Q: The target is an outer membrane protein OmpA-like peptidoglycan-associated protein from Streptomyces: MTHELQAEVLFSRDSARLGGSARSRIASIAREIEQRAATRVRVAGFTDDLGSSTHGDVLSKQRADAVRDVLASELRPTAITVESRGFGERHPVASNATEAGRMKNRRVEISFT

The starting nanobody, numbered sequentially along its chain, is: EVQLVESGGGLVQPGGSLRLSCAASGFDFSFYGMSWVRQAPGKGLEWIGRIKIEGGTDYNPSLKSLVTISRDNSKNTLYLQMNSLRAEDTATYYCAKKGYSSKLGFNTLDGLDYWGQGTTVTVSS

Modelled complex:
């Protein structure tokens, strides 16, 4: 199962600071993880191709970690593996040539099994 | 500079009720689950329960009928309501912030990364 959350929904601009609408979205995903009895959770952060690739690598990791921390705080103390990783501008899902495509690439993906 | 400050402890008679408060600062309180833990004199830590970021709760089954955990995100405050108190409920009560465990794939009691200094409740006639 994979959820894709846009960075503009989760964070302040160019930041890993979670915004007000992020809470309900992350809480809903945490409930689904528990309902499905998942044992492995992966949080992946991504950026668009603007700015340096070094900045993108750092920011994407920080964003993935922020979402991971909220998820982990919500999950029951069970044997669930929770991992996070930043991919920077790698693995775009849309064209970086347009702002609409860049918005889709600025995301956090949450997958669980 | 995460800070958790418990208050509301004191002396209470058997059968009485007490509400403890935990004032939180230094982090974005509304994004984290919170827990209550107690330690009776000479005993180990006993998990009381936790509250999720949207208000859902889980309790230690042995204490479930005696306690209610609530939170007020606008005041950055966690609460523990205790009823029908008994002498064995004499303890120091701690609030704790739940965070990410540094150990991969395991959410345990050690996933409580910041603790208050505690407030003491004495149940005695």
């Amino acid at each position: 199962m994979t959820h894709e959350l846009q960075a503009e929904v989760l964070f302040s601009r160019d930041s890993a600071r979670l915004g007000g609408s992020a809470r309900s979205r992350i809480a809903s995903i945490a409930r689904e993880i528990e309902q499905r009895a998942a044992t492995r959770v992966r949080v992946a952060g991504f950026t668009d191709d603007l700015g340096s690739s070094t900045h993108g690598d750092v920011l994407s990791k920080q964003r993935a970690d922020a979402v991971r921390d909220v998820l982990a705080s919500e999950l029951r103390p069970t044997a669930i593996t929770v991992e996070s990783r930043g991919f920077g501008e790698r693995h775009p899902v849309a064209s970086n040539a347009t702002e609409a495509g860049r918005m889709k690439n600025r995301r956090v993906e949450i997958s669980f099994t | 500079e995460v800070q958790l400050v418990e208050s509301g402890g004191g002396l209470v008679q058997p059968g009485g009720s007490l509400r403890l408060s935990c004032a939180a600062s230094g982090f974005d309180f509304s994004f984290y689950g919170m827990s209550w833990v107690r330690q009776a004199p000479g005993k180990g830590l006993e998990w009381i329960g936790r509250i999720k970021i949207e208000g859902g709760t889980d309790y230690n089954p042995s204490l479930k009928s005696l306690v209610t955990i609530s939170r007020d995100n606008s005041k950055n405050t966690l609460y523990l309501q205790m009823n029908s108190l008994r002498a064995e409920d004499t303890a120091t009560y701690y609030c704790a912030k739940k965070g990410y465990s540094s150990k991969l794939g395991f959410n345990t009691l050690d996933g409580l990364d910041y603790w208050g200094q505690g407030t003491t409740v004495t149940v005695s006639s």

How does it sit?

A: The structures and binding effects here, however plausible, are computed rather than measured. The nanobody lies mainly against the target's helices. In CDR1, F31 rests on target L18, A22 and R23. In CDR2, I53 meets target R23, A27 and E74, while R50, E54 and D58 form salt bridges with target E34, R31 and R76, respectively. CDR3 reaches target R68, D69 and S73.

Q: Is the nanobody a worse binder after Y32F?

A: No, it is predicted to bind better. In CDR1, Y32 only grazes target S73, whereas F32 settles against D69 and S73. Shedding the hydroxyl may let the ring sit closer. This mutant becomes the current lead.

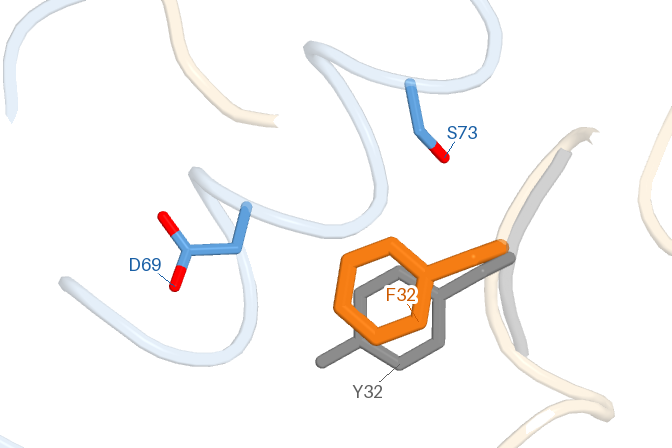
Y32F beside target D69 and S73, with the old side chain gray, the new one orange and target residues blue. Each close-up shows one of several predicted models, with close polar atoms joined by dashes; some don't hold up in repeat predictions, and the text doesn't count them.

Q: Does the mutant with I53R and Y100W lose affinity?

A: Yes, the predicted loss is large. In the lead, I53 fills its spot on the helices, and Y100 in CDR3 touches target R68 and hydrogen-bonds to the V82 backbone. The mutant cannot be placed reliably, so neither the new charge nor the larger ring can be singled out.

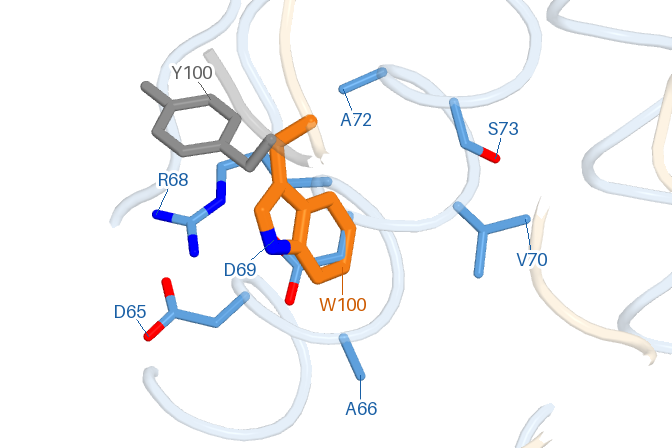
Y100W overlaid on the earlier pose, near target R68, D69 and S73.

Q: Following I53L and N107Y, how does binding compare with the current lead?

A: It is predicted to be far worse. L53 keeps target R23 and E74 but loses A27, and CDR3 position 107 makes little contact before or after. Binder K98 and L104 also lose target L75. Isoleucine's branching may matter, though the tyrosine could share the blame.

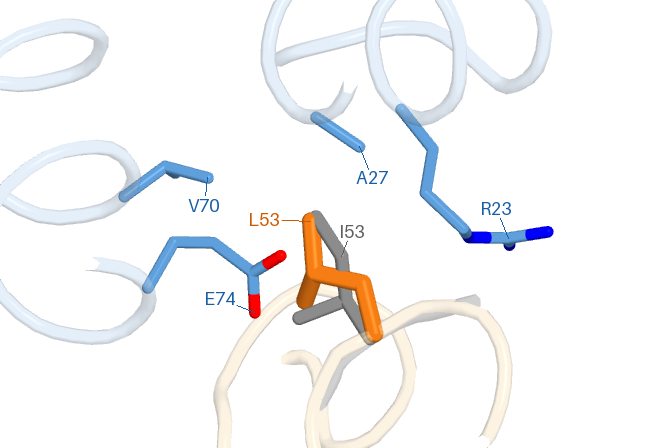
I53L among target R23, A27, V70 and E74.

Q: Is G33A with G105M an improvement?

A: Yes, a predicted improvement. In CDR1, A33 keeps the backbone hydrogen bond to target S73 and adds packing there. In CDR3, G105 only brushes target P77, while M105 bonds backbone to backbone with T78. Nearby, binder L104 moves from target L75 to T81, and binder Y100 loses its bond to target V82. Either swap could supply the gain, and both carry forward.

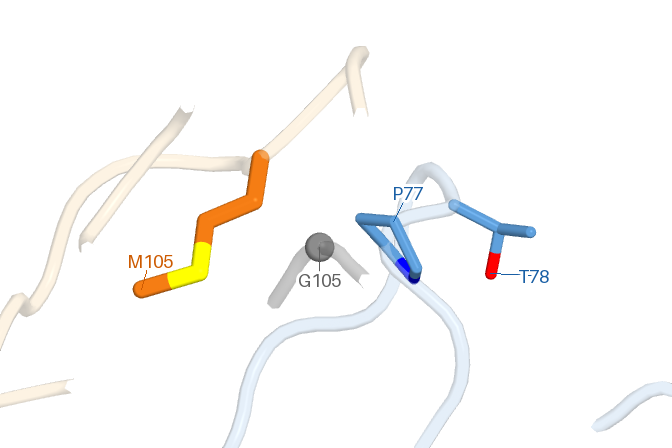
G105M near target P77 and T78, with the old binder overlaid on the new pose.

Q: Is K52F a favorable change?

A: No, it is modelled as unfavorable. This CDR2 position still touches target E74, and the ring adds R76. However, binder R50 loses its hydrogen bonds to the target backbone at S73 and E74, and binder E54 loses its bridge to target R31. The ring seems to unsettle its polar neighbors.

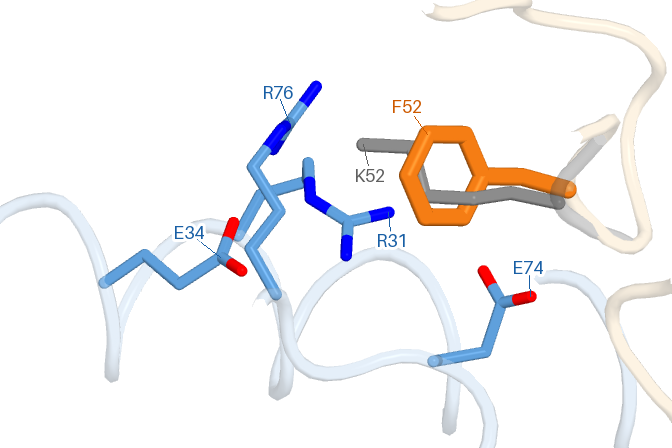
K52F with target R31, E34, E74 and R76.

Q: Would you expect I53H to destabilize the complex?

A: Yes, severe destabilization is expected. I53 nestles against target R23, A27 and E74, but with histidine no dependable arrangement emerges. A flat, polar ring probably fits poorly where a branched hydrocarbon meets alanine and the carbon stems of charged residues.

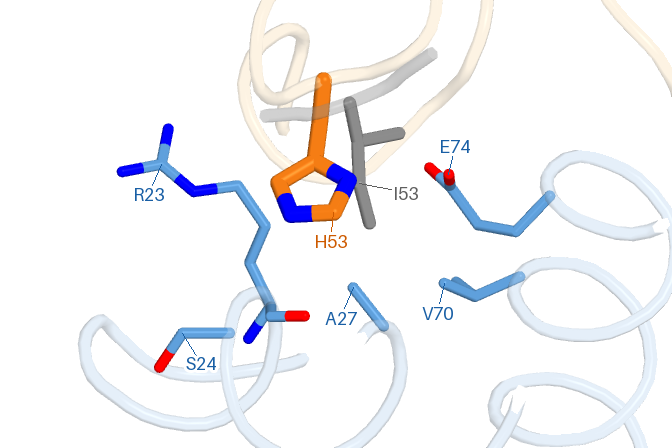
I53H among target R23, A27 and E74.

Q: Is the nanobody a worse binder after E54N and L104I?

A: Yes, far worse in the prediction. E54 lies against target S24 and A27 and pairs with R31, which neutral N54 hardly reaches. Binder position 104 shifts from target T81 to A79. The lost charge pair is a plausible cause, but the swaps are not separated.

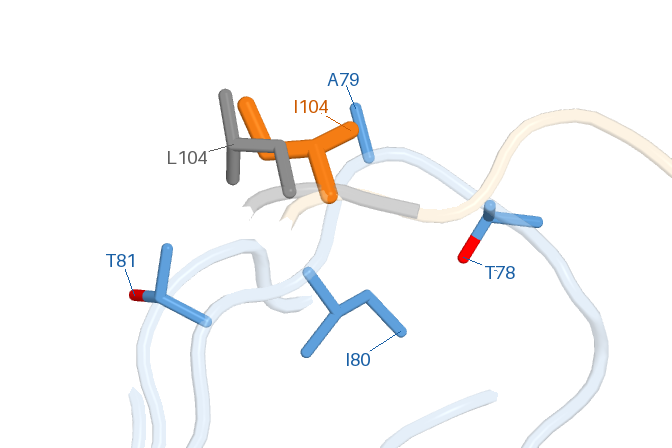
L104I beside target T78, A79, I80 and T81.

Q: Does the mutant with L104G and F106P lose affinity?

A: Yes, predicted affinity falls. These CDR3 residues rest on target T81 and A79, respectively, and their replacements only skim the surface. The swaps remove hydrophobic bulk from the target's strand and may also reshape the loop.

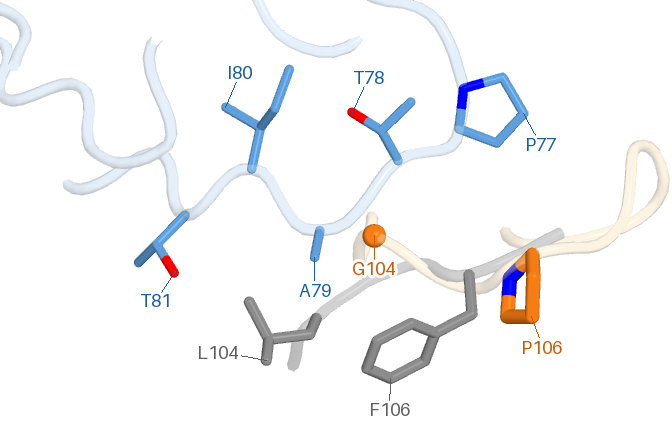
L104G and F106P along target P77 to T81.

Q: Following F32H, how does binding compare?

A: It is computed to be worse. F32 leans on target D69, whereas H32 scarcely meets D69 or S73, and binder L104 loses target T81. Since tyrosine also trails phenylalanine, this position appears to prefer a nonpolar ring.

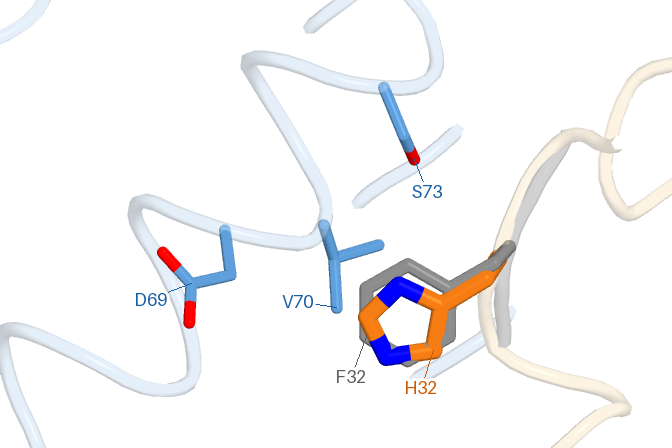
F32H beside target D69, V70 and S73.

Q: Is S101G with S102D an improvement?

A: Yes, a large predicted improvement. Neither CDR3 serine holds a steady contact. G101 now hydrogen-bonds through its backbone to target R68 and D69. D102 forms a salt bridge with target R68, touches E83 and bonds to the S84 backbone. Binder N107 also gains a backbone bond with target P77. Glycine may allow a turn that brings the acid to the arginine, but the credit belongs to the pair. Both join the current lead.

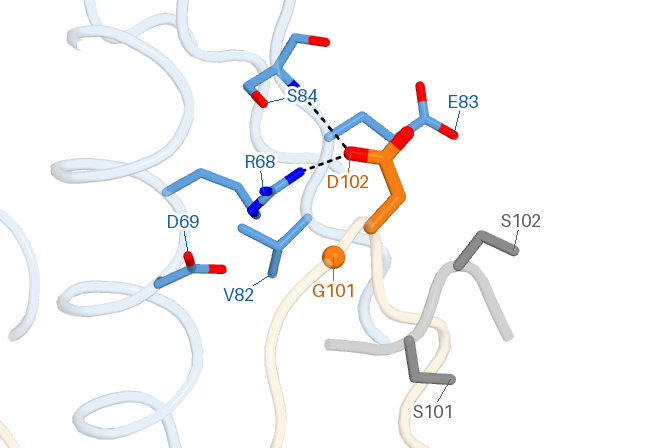
S101G and S102D with target R68, D69, E83 and S84.

Q: Is F31Y with L104Y favorable?

A: No, it is predicted to be strongly unfavorable. F31 sits among target L18, A22, R23 and V70, while L104 now just brushes target I80 and T81. A hydroxyl may suit F31's largely nonpolar patch poorly, but the mutant's placement is too uncertain to tell.

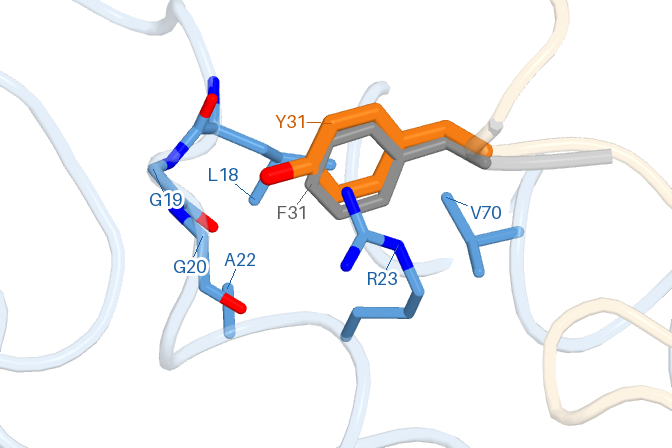
F31Y overlaid on the earlier pose, near target L18, A22, R23 and V70.

Q: Would you expect E54G with F106Q to destabilize the complex?

A: Yes, the modelled complex is much less stable, with no trustworthy binding position. Glycine cannot keep E54's bridge to target R31, and glutamine puts a polar group where F106 covers target A79. Either could contribute.

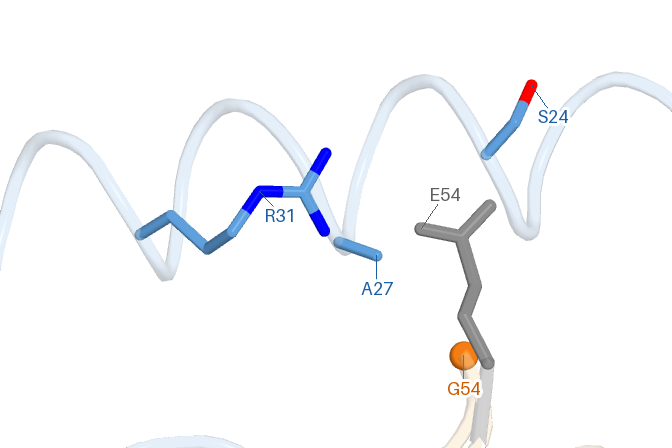
E54G overlaid on the earlier pose, near target S24, A27 and R31.

Q: Is the nanobody a worse binder after A33T and I53A?

A: Yes, it is predicted to bind far worse, and its orientation is unresolved. Threonine may crowd the place where A33 meets target S73, while alanine is probably too short to span target R23, A27 and E74 as I53 does.

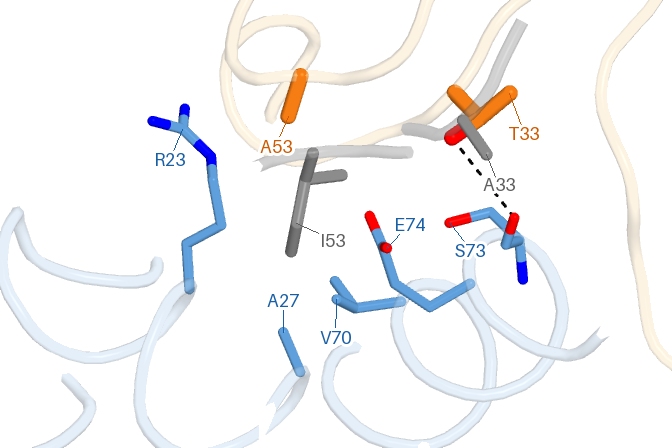
A33T and I53A with target R23, A27, S73 and E74.

Q: Does the mutant with G101Q and N107M lose affinity?

A: Yes, predicted affinity drops sharply. G101's backbone bonds to target R68 and D69 vanish, as does N107's to target P77, and neither replacement finds a lasting contact. Binder D102 also loses target E83 and S84, and binder R50 loses its bridge to target E34. This suggests that the shape of CDR3 matters beyond the swapped positions.

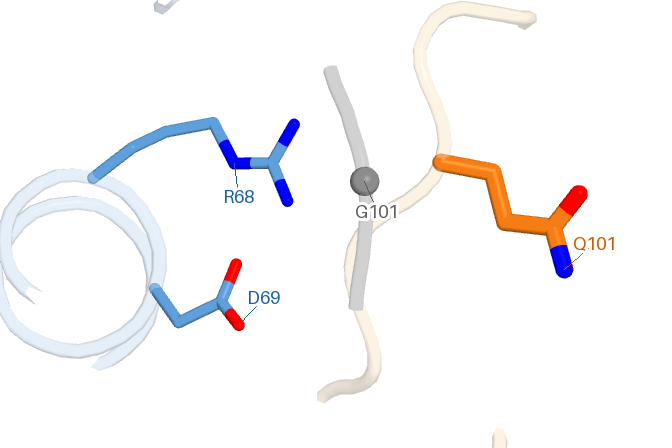
G101Q beside target R68 and D69.

Q: Is F31H with R50F favorable?

A: No, it is computed to be highly unfavorable, with no clear way of docking. Histidine brings polarity to F31's patch around target L18 and V70. Phenylalanine cannot replace R50's bridge to target E34 or its hydrogen bonds to the backbone of S73, E74 and L75. Their separate costs are unknown.

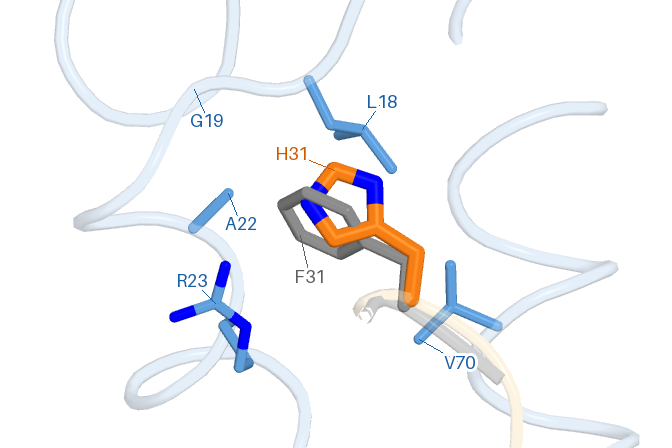
F31H overlaid on the earlier pose, near target L18, A22, R23 and V70.

Q: Would you expect F31Q with K52N to destabilize the complex?

A: Yes, a large destabilization is expected. The swaps remove F31's ring from its patch and shorten the side chain at 52, which lies along target E74. Lost packing is a reasonable guess, though there is no reliable structure to confirm it.

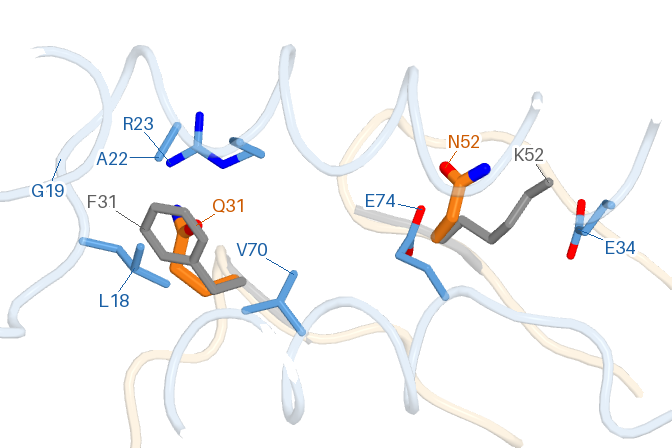
F31Q and K52N overlaid on the earlier pose, near target L18, A22, V70 and E74.

Q: Which design ranks best overall?

A: The one carrying Y32F, G33A, S101G, S102D and G105M, which has a confidently modelled interface and is predicted to bind far better than the start: EVQLVESGGGLVQPGGSLRLSCAASGFDFSFFAMSWVRQAPGKGLEWIGRIKIEGGTDYNPSLKSLVTISRDNSKNTLYLQMNSLRAEDTATYYCAKKGYGDKLMFNTLDGLDYWGQGTTVTVSS

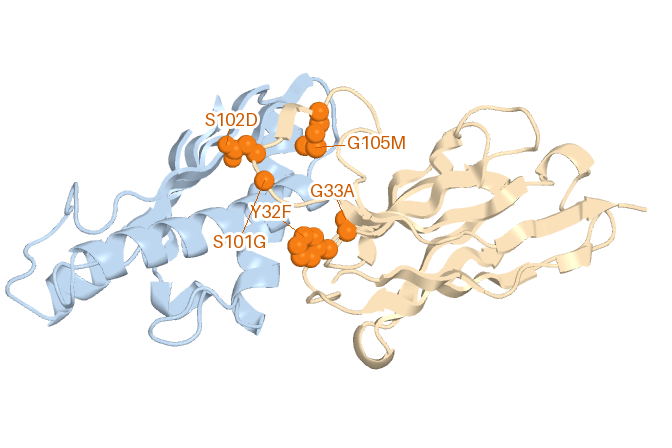
The final complex, with the target pale blue, the binder pale orange and side chains that differ from the start as orange spheres.

Q: What does this target want from a binder?

A: The predictions favor nonpolar side chains against its helices: F31 by target L18 and V70, F32 on target D69, a small A33 at target S73, and I53 by target A27. Around these they favor complementary charges, with binder R50, E54, D58 and D102 facing target E34, R31, R76 and R68, respectively.

In CDR3 they favor glycine at 101 and backbone pairing, from binder K103 to target V82, M105 to target A79 and I80, and N107 to target P77. Hydrophobic M105 and F106 cover that stretch.

They disfavor polar rings at binder position 32, histidine at 53 and phenylalanine at 52. Every mutant replacing F31, I53, E54 or F106 also ranks lower, although apart from I53H that evidence comes from paired swaps.